Side-chain changes in a nanobody designed against a PqqD family protein

The target was a PqqD family protein from a Deltaproteobacteria bacterium: MRDPPERRNPVKQECERFSPDTIVQATPGKTFSAVEDEVVILDLEKGTYFALDEVGRFVWERLQAPKGVEELEAAILETYEVEPDVCRNDLLELLADLDRQGLIEIVE

The starting nanobody, numbered sequentially along the chain rather than by an antibody scheme, was: QVQLQESGGGLVQPGGSLRLSCAASGTDLSKNSNGWYRQAPGKERELVASITSYNIKLYAESVEGRFTISRDNVKNTLYLQMNSLKPEDTAMYYCRDEDYGSWGQGTQVTVSS

A model of the two together, with the target as the first chain:
Amino acid sequence: MRDPPERRNPVKQECERFSPDTIVQATPGKTFSAVEDEVVILDLEKGTYFALDEVGRFVWERLQAPKGVEELEAAILETYEVEPDVCRNDLLELLADLDRQGLIEIVE
Amino acid sequence: QVQLQESGGGLVQPGGSLRLSCAASGTDLSKNSNGWYRQAPGKERELVASITSYNIKLYAESVEGRFTISRDNVKNTLYLQMNSLKPEDTAMYYCRDEDYGSWGQGTQVTVSS
């Protein structure tokens, strides 16, 4: 019998890949379509698809070209009512999730 | 300790709808990734849909836009809305807290004419 599991997805470690100066972009070649206030992104190789909510779509659409993390944060703060510290943390975690799913990449 | 309890399964005719619920305790679903899996007799358990803490939703292509995963953070409950059900959707459905690796006991969905 396994011990009760600890949390397996430590958010802080994954966020370390992203600094304010990090440049990211959407992984090239993904097929996607807007549906209402969301975006749907197809992964034909895995036989799955992703749906991102309004904020995720906002970020996804801007990442169709390389963007800095600080630049994305500023765009979110300008568009939505959110505290800057909350915005920074939520953005970094969203980017970490997108990266884990192969939807974005860091540009060197 | 994480506990997950599914409900809402049952017998339904093809084309029908069901809404599955997964009530959680010992974890805050809003801070985790969570998913619905299904297992038909003689088959391996497969992912149906998942949702991250930042609302990235992932679906198996086999559900063809017929299912919607959602989460109610006030009730700490994960949902799966299943529309246009087909006989091939017949399976035991399980919820999972992906961050803890915990499973519910499952709820049976049977689609039969």

All structures and binding effects here were computed, and only experiments could confirm them.

The first candidate, the N32R variant, was predicted to bind more strongly than the starting design. Asn32, in the binder's CDR1, had made no lasting contact with the target, whereas Arg32 lay against Arg8 near the target's N-terminus. Two arginines cannot form a salt bridge, but their flat guanidinium groups and long stems can rest against each other, so added reach and contact surface were the likely benefit. This candidate became the parent, the design to which further changes were made and against which they were judged.

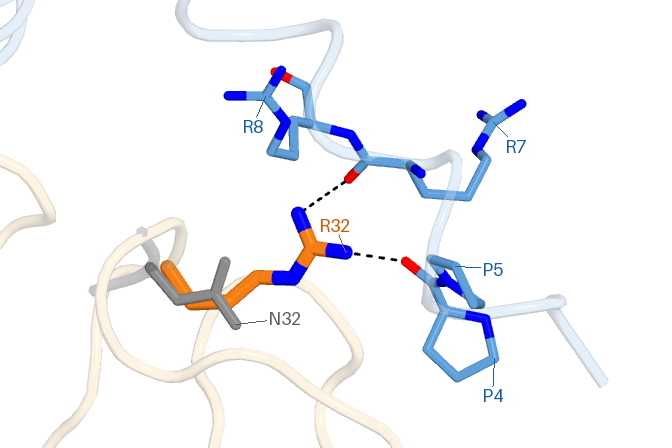
N32R near target Pro4, Pro5, Arg7 and Arg8, with the old side chain in gray, the new one in orange and the target's residues in blue. Only one of the repeated predictions is pictured each time, with dashes for its possible hydrogen bonds; the discussion ignores those that don't recur across predictions.

The predicted affinity conferred by I56M trailed that of the parent. Ile56, in CDR2, had nestled among target Leu52, on a strand, and Leu94, Asp97 and Leu98, on a helix. Methionine reached Phe50 but let go of Leu94, and the binder's Tyr54 lost its hydrogen bond to target Glu93. A compact, branched side chain apparently filled this largely hydrophobic site better than a long, flexible one. Ile56 stayed.

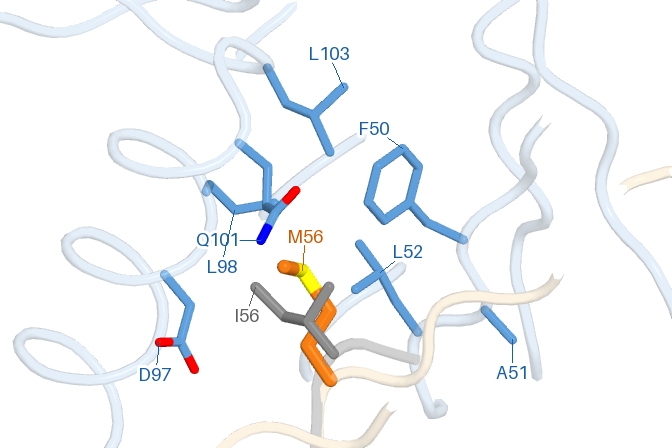
I56M among target Phe50, Leu52, Asp97 and Leu98.

Bearing the I56L substitution, the binder was predicted to hold the target less strongly. Leucine kept the contacts with target Leu52 and Asp97 but lost both Leu94 and Leu98, and the bond from binder Tyr54 to Glu93 disappeared again. Leucine is an isomer of isoleucine that branches one carbon farther from the backbone, so the result suggested that shape mattered here as well as hydrophobicity. The change was dropped.

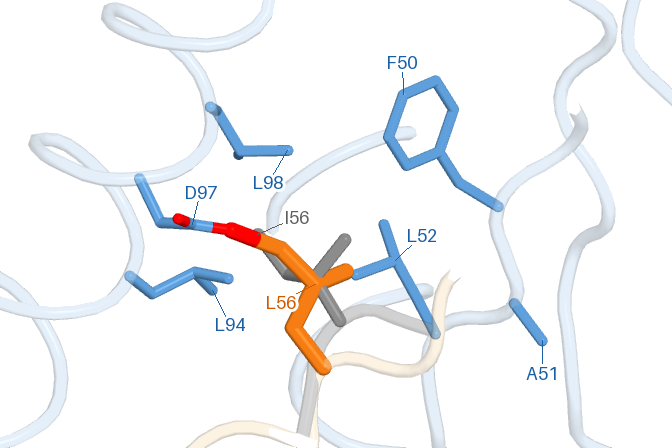
I56L beside target Leu52, Leu94, Asp97 and Leu98.

The candidate combining R32N and Y100S was impaired in its computed binding. Restoring asparagine at binder position 32 removed the contact with target Arg8. In CDR3, Tyr100 had rested on target Pro4, a favorable pairing of rings that the small serine did not replace. The binder also shifted on the target. Both changes withdrew contact from the target's N-terminal segment, but their shares of the loss could not be separated, and neither was kept.

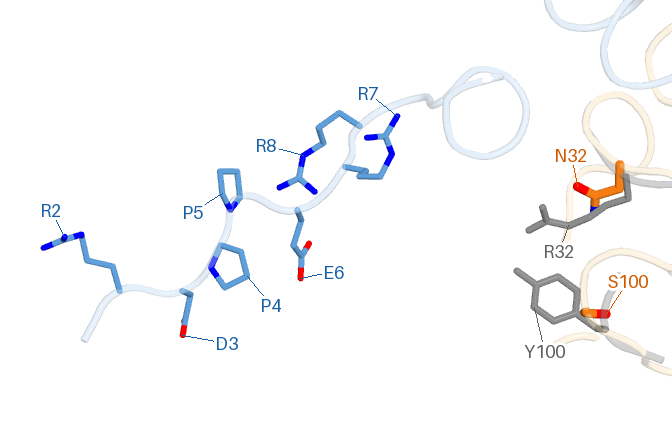
R32N and Y100S beside the target's N-terminal residues, Arg2 through Arg8.

As for D99E, the binder ended up binding worse in the prediction. This CDR3 position had no consistent contact with the target as either aspartate or glutamate, so the contacts did not explain the result. The parent kept Asp99.

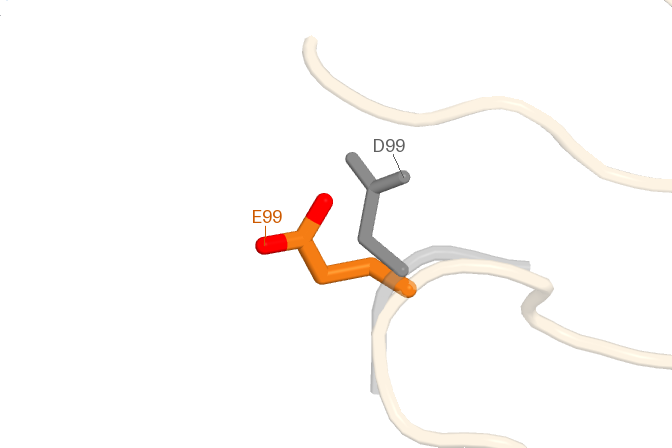
D99E, with no target residue close enough to be drawn.

The L58E variant was expected to bind more strongly. Leu58, in CDR2, had leaned on Thr48 and Phe50 of the target's strand. Glutamate preserved that packing and added a hydrogen bond to Thr48 and a salt bridge to Lys46 in the adjoining loop. The binder settled into a shifted position, and its framework residue Glu64 came to rest on target Tyr49. Glutamate seemed suited to this spot because its methylene groups could pack while its carboxylate served the polar neighbors. L58E joined N32R in the new parent.

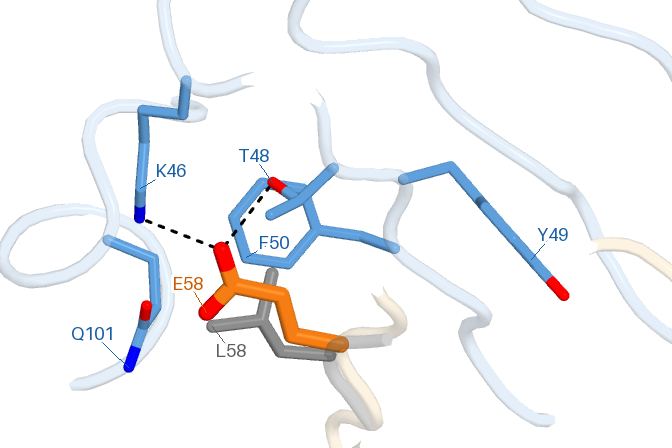
L58E with target Lys46, Thr48, Tyr49 and Phe50.

The modelled affinity conferred by Y54H and I56Y together fell far below that of the parent. Binder Tyr54 had lain against target Glu93, and Ile56 had occupied the leucine-lined site between strand and helix. With both replaced, the binder could not be placed reliably on the target, so there were no new contacts to interpret. This candidate alone could not show which change was responsible, and it was discarded.

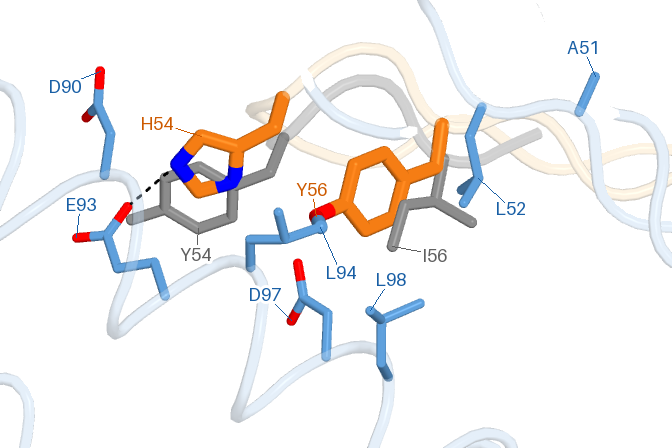
Y54H and I56Y near target Leu52, Glu93, Leu94, Asp97 and Leu98.

With the N55D substitution, the binder was expected to hold the target with about the same strength. Asn55, in CDR2, had only grazed target Ala51 and Asp53, and aspartate only grazed Ala51. A side chain so loosely engaged could evidently take a negative charge with little consequence. The parent retained Asn55.

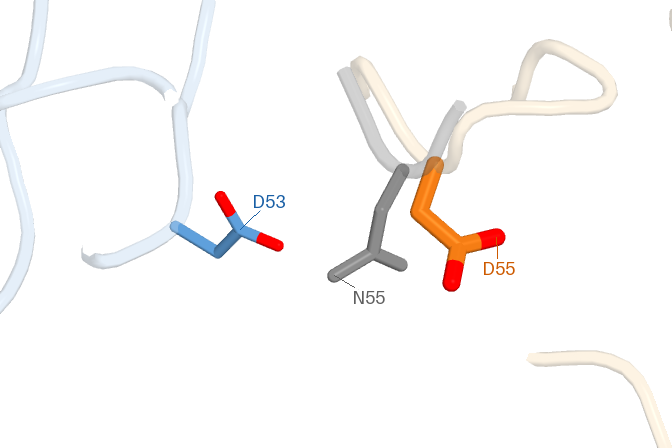
N55D near target Asp53.

In predicted binding, the K57D variant was impaired. Binder residue 57 formed a backbone-to-backbone hydrogen bond with target Ala51, and this survived, as main-chain bonds often do when a side chain is replaced. What disappeared was the packing of binder Glu64 on target Tyr49. Reversing the charge may also have been unfavorable near target Glu38, although Lys57 had shown no salt bridge to it. The lysine stayed.

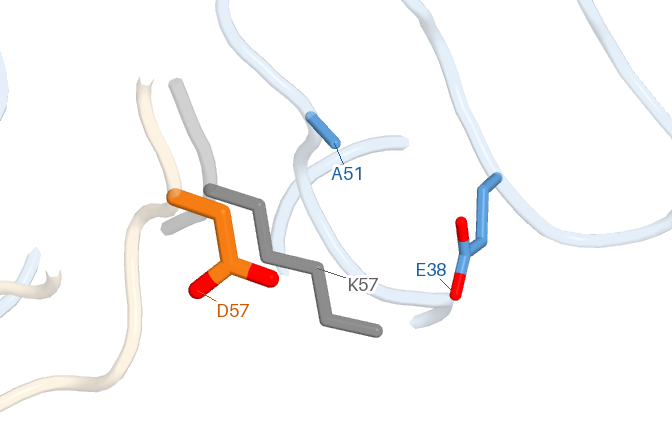
K57D with target Glu38 and Ala51.

As for I56Y on its own, the binder was predicted to bind far worse. Where Ile56 had fitted against target Leu52, Leu94, Asp97 and Leu98, tyrosine left no dependable model of the complex. Its rigid ring and polar hydroxyl were presumably more than the site could accommodate. This change was therefore sufficient to account for the collapse of the earlier pair, while the effect of Y54H remained unknown. Ile56 was retained.

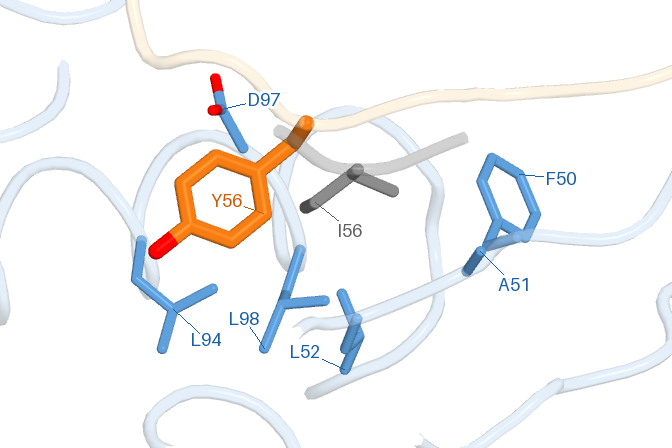
I56Y among target Phe50, Leu52, Leu94, Asp97 and Leu98.

The variant with S53R and Y54R was predicted to bind far more strongly. In the parent's CDR2, Ser53 had made no stable contact and Tyr54 had packed only on target Glu93. Arg53 now lay against Val11 and Glu93 and formed a salt bridge with Asp97. Arg54 stretched along Asp90, Glu93, Leu94 and Asp97, with salt bridges to Asp90 and Glu93 and a backbone hydrogen bond to Asp97. These acidic residues sit on successive turns of one target helix, forming a negative stripe that long, positive side chains could plausibly both neutralize and cover. The gain belonged to the pair, since neither change was tried alone, and both passed into the new parent.

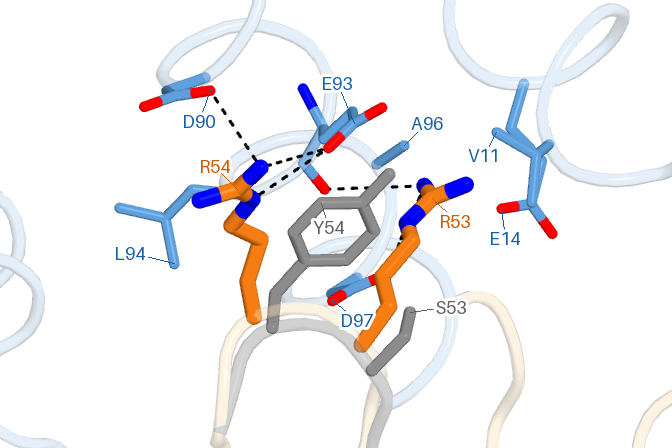
S53R and Y54R with target Val11, Asp90, Glu93, Leu94 and Asp97.

The affinity expected from R53H with K57S trailed that of the parent. His53 packed on target Glu93 and hydrogen-bonded to it, but lacked arginine's contact with Val11 and its salt bridge to Asp97. Ser57 preserved the backbone bond to Ala51, and binder Gly65 gained a backbone hydrogen bond to target Tyr49. Histidine, shorter and mostly neutral, was a plausible cause of the loss, but removing the lysine could also have contributed. Neither change was kept.

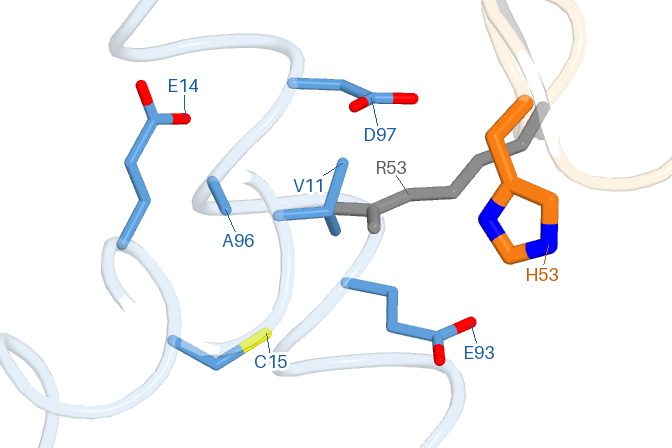
R53H near target Val11, Glu93 and Asp97.

Bearing E58G, the binder was computed to grip the target less strongly. Without a side chain, position 58 lost the salt bridge to target Lys46, the hydrogen bond to Thr48 and the close packing, and merely brushed Tyr49 and Phe50. Binder Glu61 gained contact with target Gly47, apparently too little to compensate. Glu58 stayed.

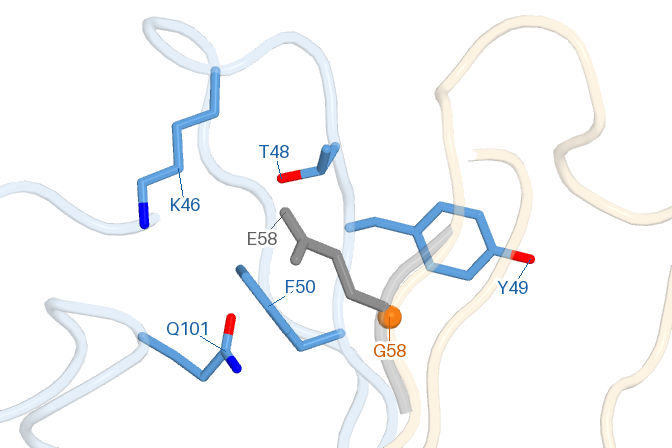
E58G beside target Lys46, Thr48, Tyr49 and Phe50.

Binding of the E58L variant was predicted to be impaired. The restored leucine packed on target Thr48 and Phe50, but could form neither the salt bridge nor the hydrogen bond. Binder Glu61 gained packing on target Gly47 and Gly65 a backbone bond to Tyr49, without making up the difference. Since the packing at position 58 survived, the comparison pointed to the carboxylate as the source of glutamate's advantage. The parent was unchanged.

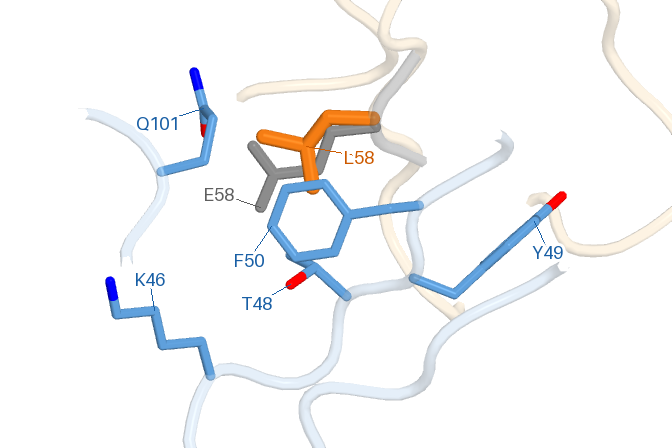
E58L beside target Lys46, Thr48, Tyr49 and Phe50.

As for R53G with R54L, the modelled binder ended up binding worse. Gly53 scarcely reached target Asp97, and Leu54 still covered Asp90, Glu93 and Leu94 but offered no charge. The salt bridges to the helix vanished, and the binder shifted, with its Gly65 gaining a backbone bond to target Tyr49. Nonpolar contact seemed a poor substitute for charge pairing on this surface, though the cost could not be divided between the changes. Both arginines were retained.

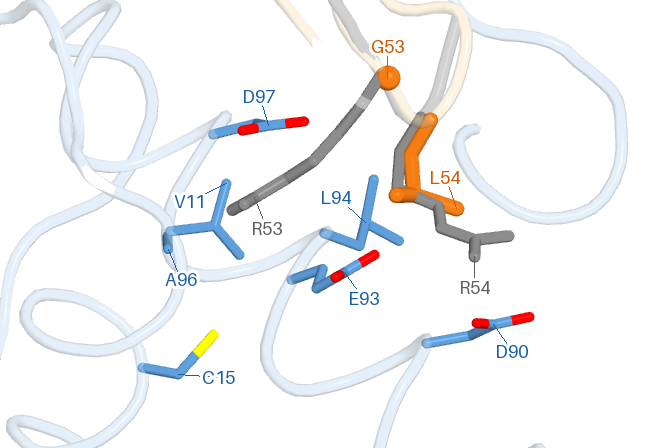
R53G and R54L near target Val11, Asp90, Glu93, Leu94 and Asp97.

The E58S variant was expected to bind less strongly. Serine kept contact with target Phe50 but lost the interactions with Lys46 and Thr48, while binder Glu61 gained packing on target Gly47. Polarity alone was evidently insufficient without glutamate's length and charge, and the change was dropped.

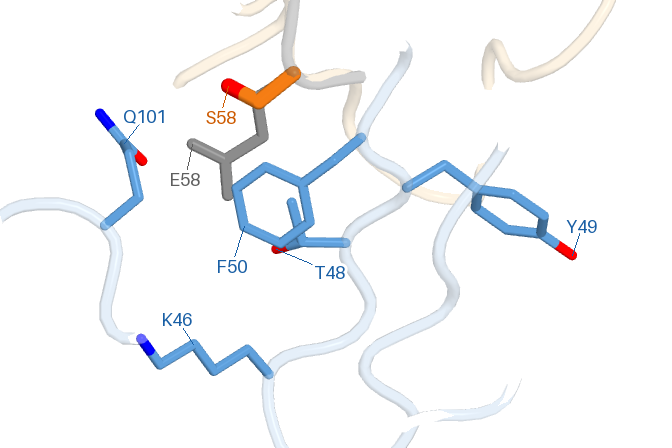
E58S beside target Lys46, Thr48, Tyr49 and Phe50.

The best design overall carried N32R, S53R, Y54R and L58E. It had a confidently modelled interface and was predicted to bind far more strongly than the starting nanobody. Its sequence was: QVQLQESGGGLVQPGGSLRLSCAASGTDLSKRSNGWYRQAPGKERELVASITRRNIKEYAESVEGRFTISRDNVKNTLYLQMNSLKPEDTAMYYCRDEDYGSWGQGTQVTVSS

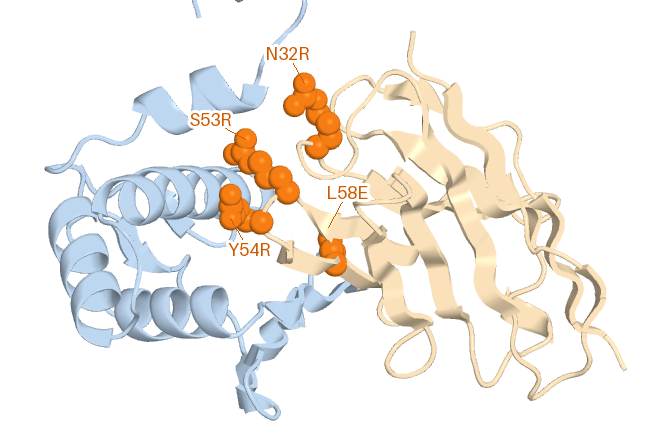
The final complex, with the target in pale blue, the binder in pale orange and the side chains that differ from the start as orange spheres.

Taken together, the predictions favored a binder whose CDR2 spanned the target's acidic helix and the neighboring strand. On the helix, they favored long, positive side chains, with the Arg53 and Arg54 pair meeting target Asp90, Glu93 and Asp97, and binder Thr52 hydrogen-bonding to Asp97. Between helix and strand, they favored the compact, branched Ile56 against target Leu52, Leu94 and Leu98. At position 58 they favored glutamate, long enough to pack on target Thr48 and Phe50 and charged to pair with Lys46. Backbone hydrogen bonds from binder Lys57, Tyr59 and Glu61 to target Ala51, Tyr49 and Gly47 secured the strand, with binder Tyr59 and Glu64 packing on Tyr49. Arg32 was favored when introduced, although its contact was not part of the final interface, and position 55 tolerated either asparagine or aspartate.

The predictions argued most strongly against tyrosine at position 56, and also against methionine or leucine there. They further disfavored giving up the arginine pair, a short or uncharged side chain at 58, aspartate at 57 and, for reasons the contacts did not reveal, glutamate at 99.